# Editing a minibinder against a Pseudomonas DUF3757 protein

The target is a DUF3757 domain-containing protein from Pseudomonas.

Target sequence: MRSTITASLLITLMTIGNAYAASSACPAVSDIIQVKDEQEGGYEYFAPGPDKRVWVGSNPYAEEHHIETFEFTGGLYRDISSEGNKFVVSCDYEGEEFLAFTRLTLYSFNDWKPATHTLWKREVNKQALLNNKNAQHVETCTSKDQEKCVFEYSSLSAAPSKK

Starting minibinder: DELEYEIRELAMYFTEFKRFADDDDGDTFDDIKDLAFDLEELYEELIEEEEEISEEVAEVFSKLFADIIEEYKKRQ

The predicted pose of the binder on its target:
Amino acid sequence: MRSTITASLLITLMTIGNAYAASSACPAVSDIIQVKDEQEGGYEYFAPGPDKRVWVGSNPYAEEHHIETFEFTGGLYRDISSEGNKFVVSCDYEGEEFLAFTRLTLYSFNDWKPATHTLWKREVNKQALLNNKNAQHVETCTSKDQEKCVFEYSSLSAAPSKK
Amino acid sequence: DELEYEIRELAMYFTEFKRFADDDDGDTFDDIKDLAFDLEELYEELIEEEEEISEEVAEVFSKLFADIIEEYKKRQ
């Protein structure tokens, strides 16, 4: 399946209603913005996501230059990652140095499914899924090419208020 | 290096947990804590076997482990 990485058209179409299927992929490394985390140390990482949502991750052990060698390494879908974080997609990035990494996460992808002709695989071995003990539907996609990890969904809900 | 890989994985899962987990989700945090103790056991086995562990790896793991224990104390 050919990825339409220029998701601006798909974003425009999604404003019409919830019945329209959408597709997305993990952000390109060049779209990742880092912000120094003065309170926890290291850096926070952000990238634009679908529907004006934002991919978010952090690494309190990171140094400023670590992002320079980031490569996408794979995606992870979990139907739940914690109590309140459902339909979760995570995007993993690793660099050349020991602590050069981040996981960008965005949740509320309703009716998530892998796109056709991708490397998504349903995970059946629960022992290998640290931090996924509540999940019943987990898929992984191992590739350095985001186009091999395209996924589809029906809508992206707003995040629940935590206040 | 297997130790470095496992430390990276633990750090990634812990930071993700802290960012997106509920304040009251003690069960999910218990898995992170258990992995940290399992990795500490592996670390001590490598020391006993006289494996060379770089100062950077040892320092990072010590810091990561301390951070996880501090989070555990906050949840008591």
């Amino acid at each position: 399946m050919r990825s339409t990485i220029t998701a601006s058209l798909l974003i425009t179409l999604m404003t019409i209603g919830n019945a329209y299927a959408a597709s997305s992929a993990c952000p390109a490394v060049s779209d990742i913005i880092q912000v120094k985390d003065e309170q926890e140390g290291g850096y926070e990482y952000f990238a634009p996501g679908p529907d004006k949502r934002v991919w978010v991750g952090s690494n309190p052990y990171a140094e400023e230059h670590h992002i320079e060698t980031f490569e996408f390494t794979g995606g992870l879908y979990r139907d739940i990652s914690s109590e309140g974080n459902k339909f979760v997609v995570s995007c993993d990035y690793e660099g050349e140095e020991f602590l050069a990494f981040t996981r960008l996460t965005l949740y509320s992808f309703n009716d998530w499914k892998p796109a056709t002709h991708t490397l998504w695989k349903r995970e059946v071995n629960k022992q290998a899924l640290l931090n996924n003990k509540n999940a019943q539907h987990v898929e992984t996609c191992t590739s350095k090419d985001q186009e091999k990890c395209v996924f589809e969904y029906s809508s992206l809900s707003a995040a629940p208020s935590k206040k | 290096d297997e130790l470095e890989y496992e430390i990276r994985e633990l750090a990634m899962y812990f930071t993700e947990f802290k960012r997106f987990a509920d304040d009251d989700d003690g069960d999910t945090f218990d898995d992170i804590k258990d992995l940290a103790f399992d990795l500490e056991e592996l670390y001590e086995e490598l020391i006993e076997e006289e494996e060379e562990i770089s100062e950077e790896v040892a320092e990072v793991f010590s810091k990561l482990f301390a951070d996880i224990i501090e989070e555990y104390k906050k949840r008591q």

Every structure and every change in binding described here is a prediction, not a measurement.

## 1. What do A11->E and V60->A do together?

Binder A11, on helix 1, rests against target Y61 and F101, while V60, on helix 3, meets target F98 and L99. The double mutant ranks far worse than the starting design, which stays the incumbent. No reliable pose emerges. Burying a charge among aromatic rings and shrinking a hydrophobic contact could both be costly, but their effects cannot be separated here.

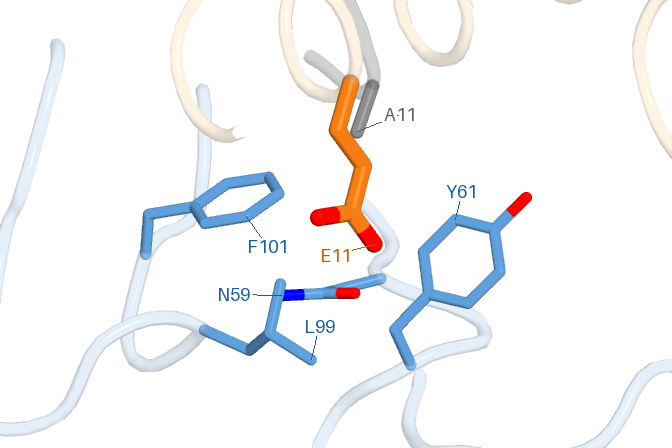
A11->E laid onto the earlier pose near target Y61 and F101, with the old side chain gray, the new one orange and target residues blue. Dashes in these pictures mark polar contacts in a single prediction; the text counts only contacts that most of the models share.

## 2. How does R8->S fare?

On helix 1, binder R8 forms a salt bridge with target E94, leans on F101 and hydrogen bonds to the backbone of E97 and F98. The mutant is expected to be a weaker binder. Its placement is uncertain, but a short, neutral serine probably cannot replace arginine's reach or charge.

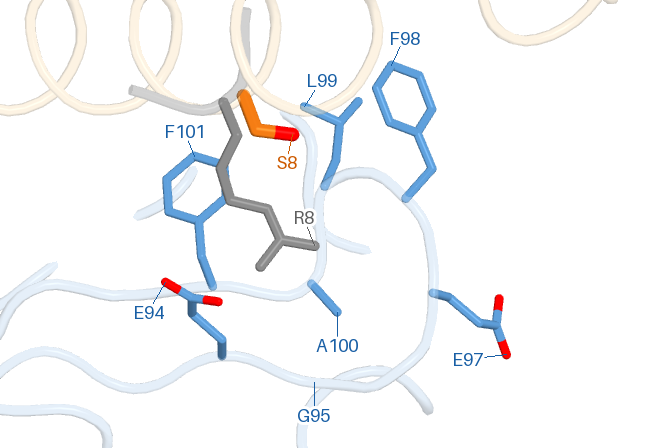
R8->S with target E94, E97, F98 and F101.

## 3. What follows from T15->P?

Binder T15 lies in helix 1, against target P60. With proline there, the design ranks worse and has no dependable pose. Proline lacks the backbone hydrogen that a helix uses for bonding, so it may distort this stretch of the binding face.

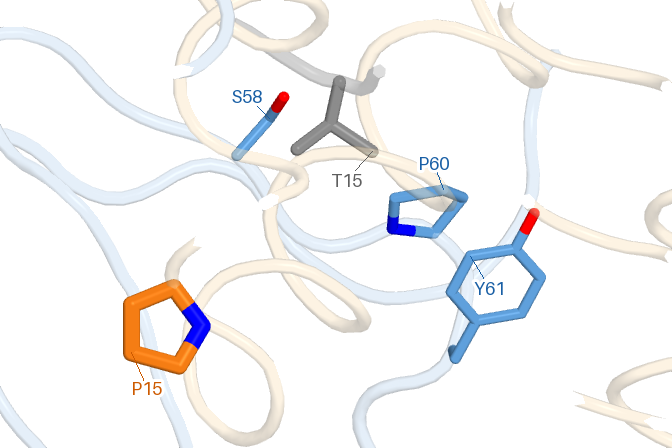
T15->P laid onto the earlier pose, beside target S58, P60 and Y61.

## 4. Does L35->M make a difference?

Binder L35, on helix 2, touches target L130. The mutant ranks about level with the incumbent and is not kept. Methionine finds no lasting partner, and some packing on target F98 and F101 goes, while binder M12 picks up target D92 and E94. These changes may offset one another.

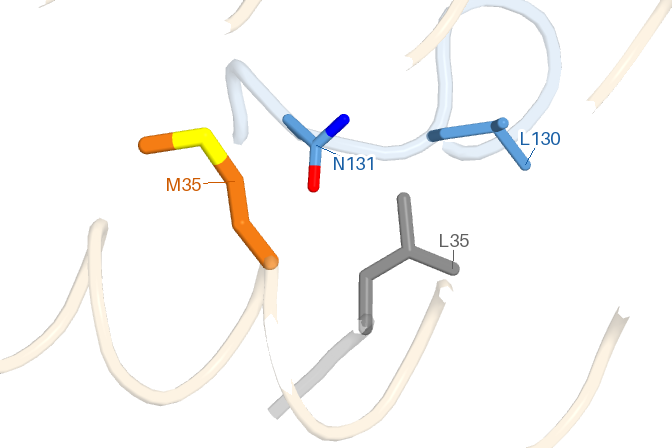
L35->M with target L130 and N131.

## 5. What about T15->D?

This edit puts an acid in place of the binder threonine that meets target P60. The result is expected to be a weaker binder, and it cannot be placed with confidence. Aspartate, like proline, is poorly suited to the middle of a helix, and its charge may be unwelcome beside the target's nonpolar ring.

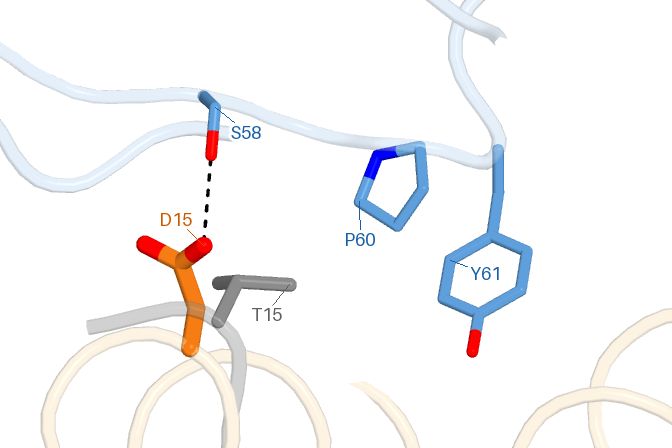
T15->D with target S58, P60 and Y61.

## 6. How do R8->K and M12->I fare as a pair?

Both binder positions are on helix 1 and touch target F101, and R8 also bonds to target E94 and the backbone of E97 and F98. The pair ranks better and becomes the incumbent.

K8 retains the salt bridge to E94 and the backbone bond to F98, and also lies against F98. I12 covers target F101 and R103, while binder T15 gains target Y61. Keeping the positive charge while extending the packing plausibly helps, though neither edit can be credited alone.

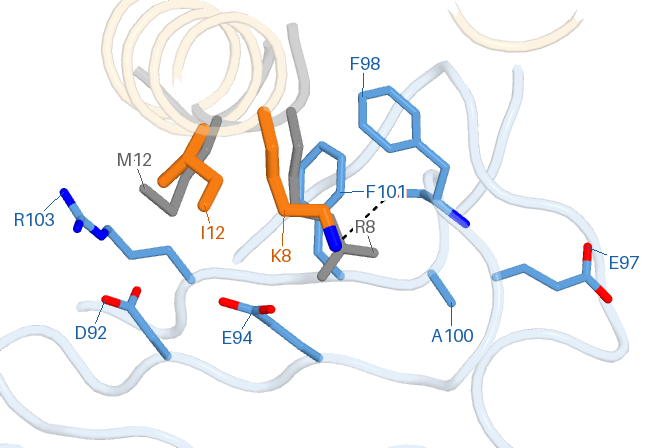
R8->K and M12->I with target E94, F98, F101 and R103.

## 7. What does E56->L do?

Binder E56, on helix 3, only grazes target F98. The leucine mutant is expected to be a much weaker binder and yields no trustworthy pose. So faint a contact does not explain so large a drop.

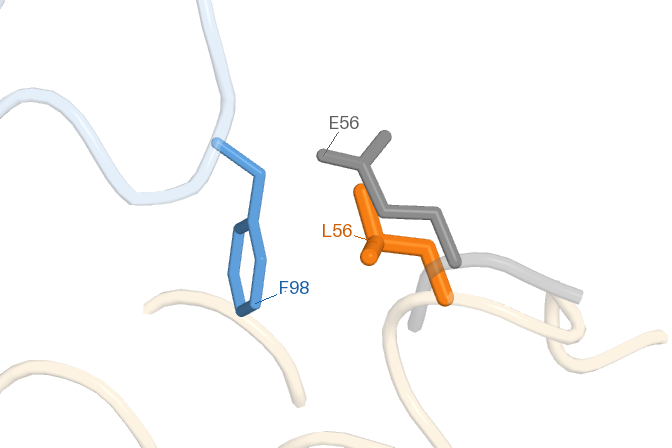
E56->L beside target F98.

## 8. And E56->H?

The same binder glutamate at the edge of target F98 now becomes histidine. This mutant also ranks far worse, again without a clear pose. Since a hydrophobic and a polar replacement both lose, glutamate's charge may matter, perhaps for the binder's own fold or its orientation.

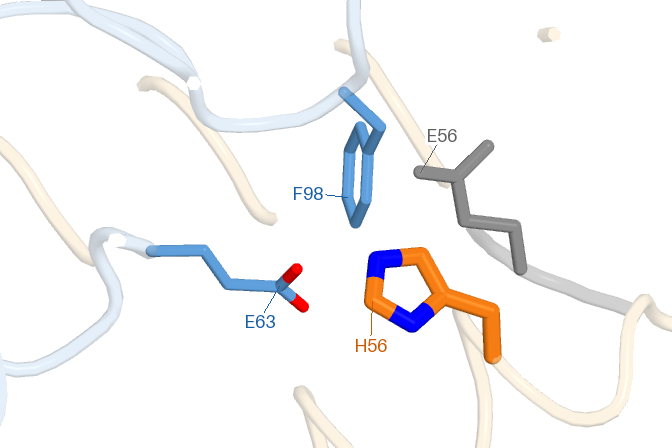
E56->H with target E63 and F98.

## 9. Does D27->E change anything?

Binder D27, on helix 2, has no consistent contact with the target. Lengthening it by one carbon gives a design that ranks better and takes over as incumbent.

E27 just brushes target K133 and N134. Farther away, binder E56 now rests on target F98 and hydrogen bonds to its backbone, and binder D67 packs against target Y61. Glutamate's greater preference for helices, or its longer reach toward the lysine, may help the binder settle.

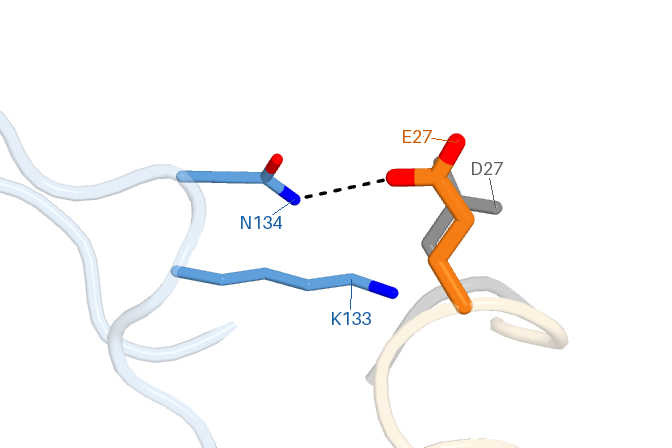
D27->E with target K133 and N134.

## 10. What is the effect of F20->Y?

Binder F20, at the end of helix 1, sits on target V56, T105 and Y107, and its backbone bonds to target N85. Adding a hydroxyl makes the design rank far worse.

Y20 keeps those contacts and even hydrogen bonds to the backbone of V56. Elsewhere, alongside some gains, binder K8 loses its bond to target F98, and binder Y13 and R19 leave target R103 and S58. The cost may lie in that rearrangement, since the local contacts do not account for it.

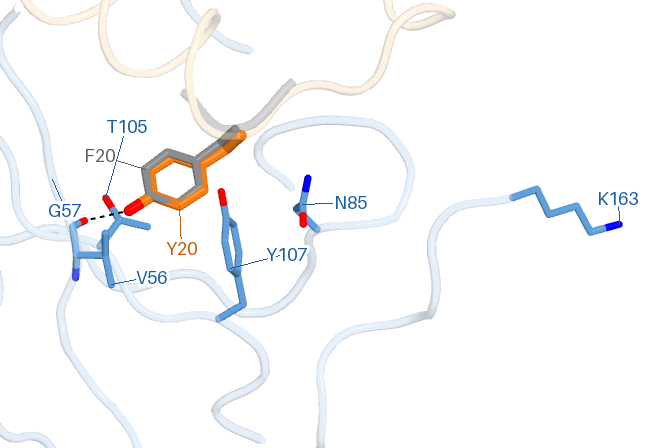
F20->Y with target V56, N85, T105 and Y107.

## 11. Where does D22->N lead?

Binder D22, in the loop after helix 1, makes only glancing contact with target E83 and K163. Its neutral counterpart is expected to be a much weaker binder. N22 lies against target K162 and, among other shifts, binder F20 loses its backbone bond to target N85. The acid may help shape the loop or attract nearby target lysines.

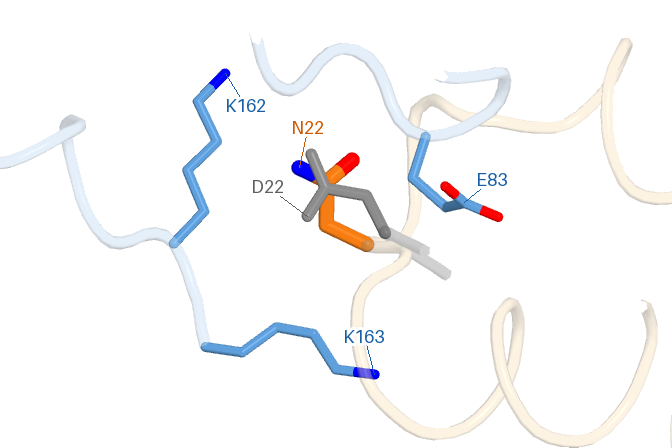
D22->N with target E83, K162 and K163.

## 12. How does A11->I compare?

In the incumbent, the binder's small A11 touches only target F101. The isoleucine mutant is expected to be a stronger binder and becomes the new incumbent.

I11 reaches both Y61 and F101 on the target, and the pose shifts. Binder E16 gains a hydrogen bond to target T105 and binder K18 a salt bridge to target E40, while a few contacts lapse, including binder K8's bond to the backbone of target F98. A larger hydrophobic side chain probably fills the space by the two rings more fully.

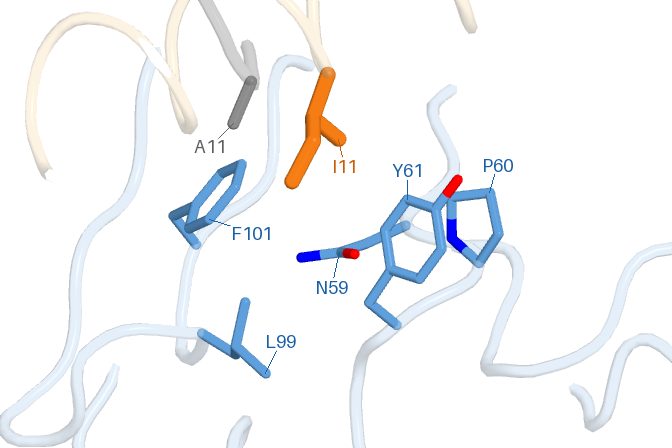
A11->I with target P60, Y61, L99 and F101.

## 13. What happens with E4->L?

Binder E4, early in helix 1, lies against target F98. The mutant ranks worse. Leucine still touches F98, but binder K8, E56 and V60 all stop packing there. A greasier side chain at one spot seems to disturb how the others share that ring.

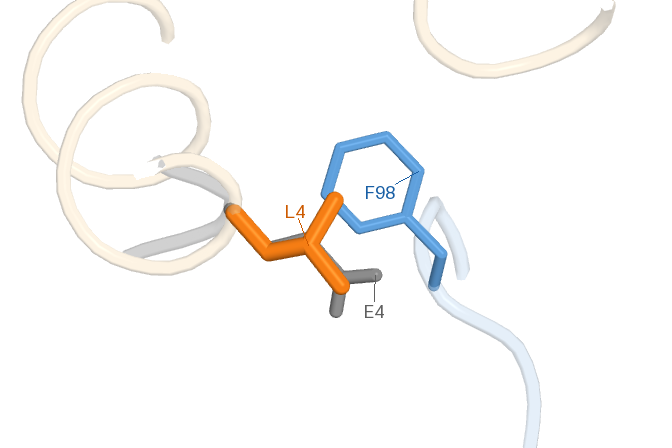
E4->L beside target F98.

## 14. What does F20->Y do in this incumbent?

With I11 in place, binder F20 contacts target E83, T105 and Y107. This time tyrosine ranks about the same, and it is not adopted. Y20 keeps E83 and Y107, gives up T105 and makes a backbone hydrogen bond to target K162. The contrast with mutant 10 suggests that the hydroxyl's cost depends on the pose.

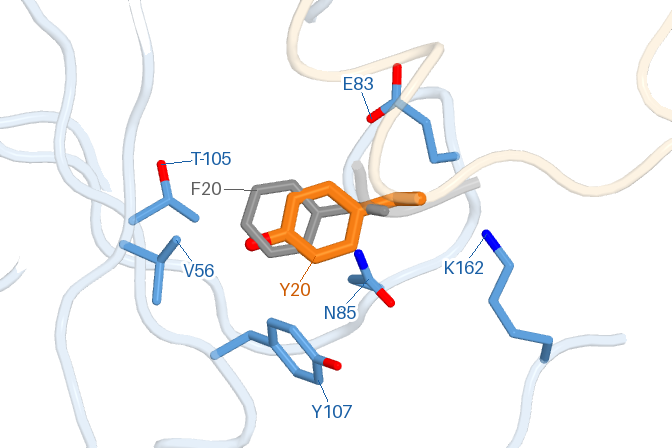
F20->Y with target E83, T105, Y107 and K162.

## 15. Does R75->Y matter?

Binder R75, near the end of helix 3, has no regular partner on the target. Predicted binding is essentially unchanged, so the incumbent stays. Tyrosine finds no partner either, probably because the position is too far from the interface.

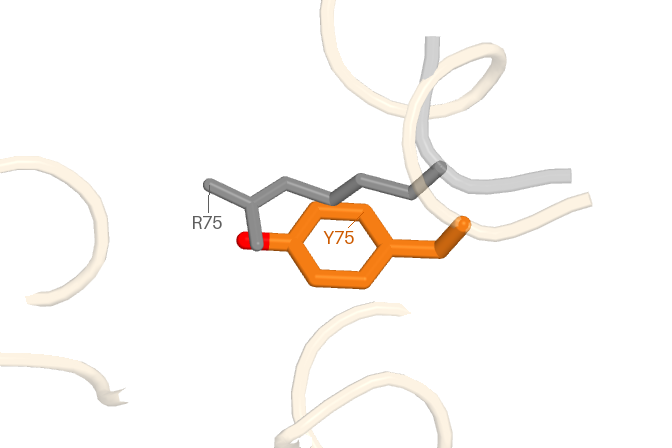
R75->Y, with no target residue near enough to draw.

## 16. What comes of F17->V with D22->N?

Binder F17, on helix 1, skims target E83, and loop residue D22 now has no persistent target contact. The combination ranks worse.

Neither new residue engages the target any further. Binder E16, however, loses its bond to target T105, and binder D31 comes close to the like-charged target E83. The harm may be indirect, and although D22->N also lost alone in an earlier incumbent, its share here is unknown.

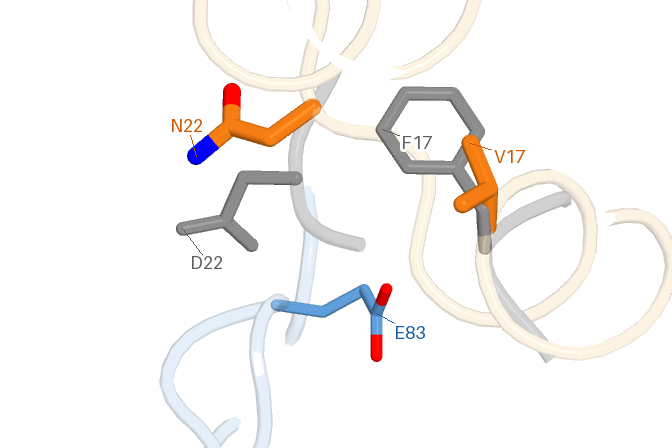
F17->V and D22->N with target E83.

## 17. How do L35->I and V57->L play out?

Binder L35, on helix 2, meets target L130, and V57, on helix 3, meets target F98. The mutant is expected to be a much weaker binder. I35 hardly reaches L130, while L57 stays on F98. Mutant 4 gave up L130 without a penalty, so that loss is an unconvincing explanation. Altered branching at either site might upset packing between the helices.

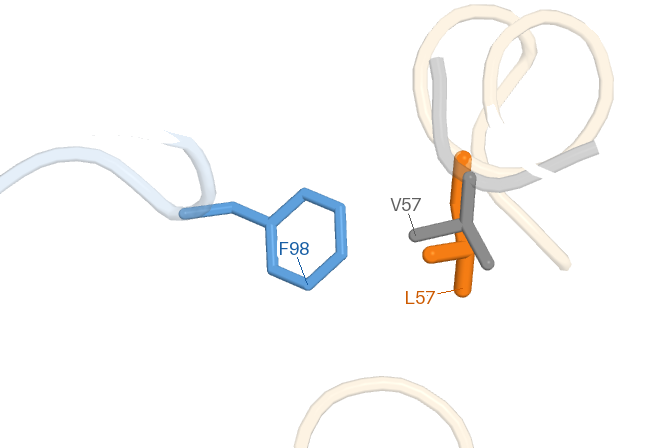
V57->L beside target F98.

## 18. What does V60->T bring?

Binder V60, on helix 3, nestles against target F98 and L99. The mutant ranks on a par with the incumbent and is not carried forward. Threonine holds both contacts, probably because it has nearly the same branched shape as valine.

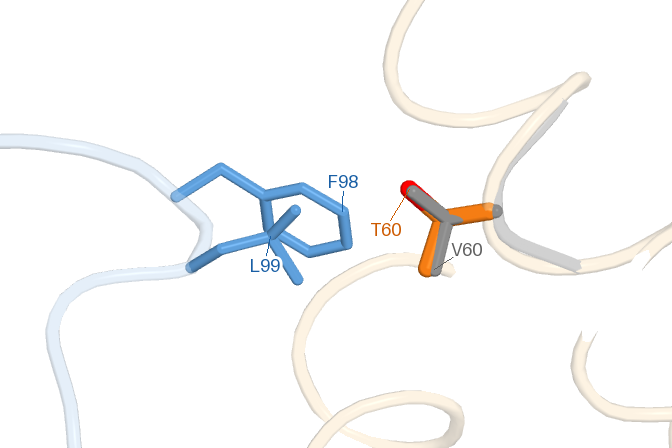
V60->T with target F98 and L99.

## What this target wants from a binder

The best design is mutant 12, which carries R8->K, A11->I, M12->I and D27->E. It ranks far better than the start, and its interface is predicted with confidence.

Final sequence: DELEYEIKELIIYFTEFKRFADDDDGETFDDIKDLAFDLEELYEELIEEEEEISEEVAEVFSKLFADIIEEYKKRQ

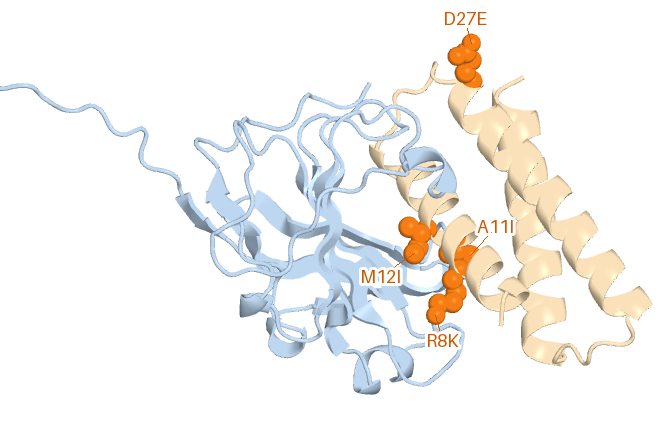
The whole final complex, with the target pale blue, the binder pale orange and side chains that differ from the start as orange spheres.

The predictions favor a close hydrophobic fit over target Y61, F98, L99 and F101. Isoleucines at binder positions 11 and 12 cover F101, with I11 also reaching Y61 alongside binder K63, L64 and D67. Binder E4, I7, K8, E56, V57 and V60 surround target F98, and position 60 accepts either valine or threonine.

Around that patch, the favored design matches charges. Position 8 suits a long, positive side chain, although K8 ends up packing on target F98 and F101 rather than pairing with E94. Binder E16 pairs with target R78 and R103, and binder K18, R19 and D31 with target E40, E44 and K133, respectively. An aromatic ring at binder position 20 covers target Y107, with phenylalanine the safer choice across poses, and glutamate is preferred to aspartate at 27.

The predictions argue against serine at binder position 8, proline or aspartate at 15, and the tested replacements for the acids at 4, 22 and 56. They also disfavor A11->E combined with V60->A, and L35->I combined with V57->L. Even a conservative edit at a lightly engaged position can carry a large predicted cost, so each is best judged across the whole interface.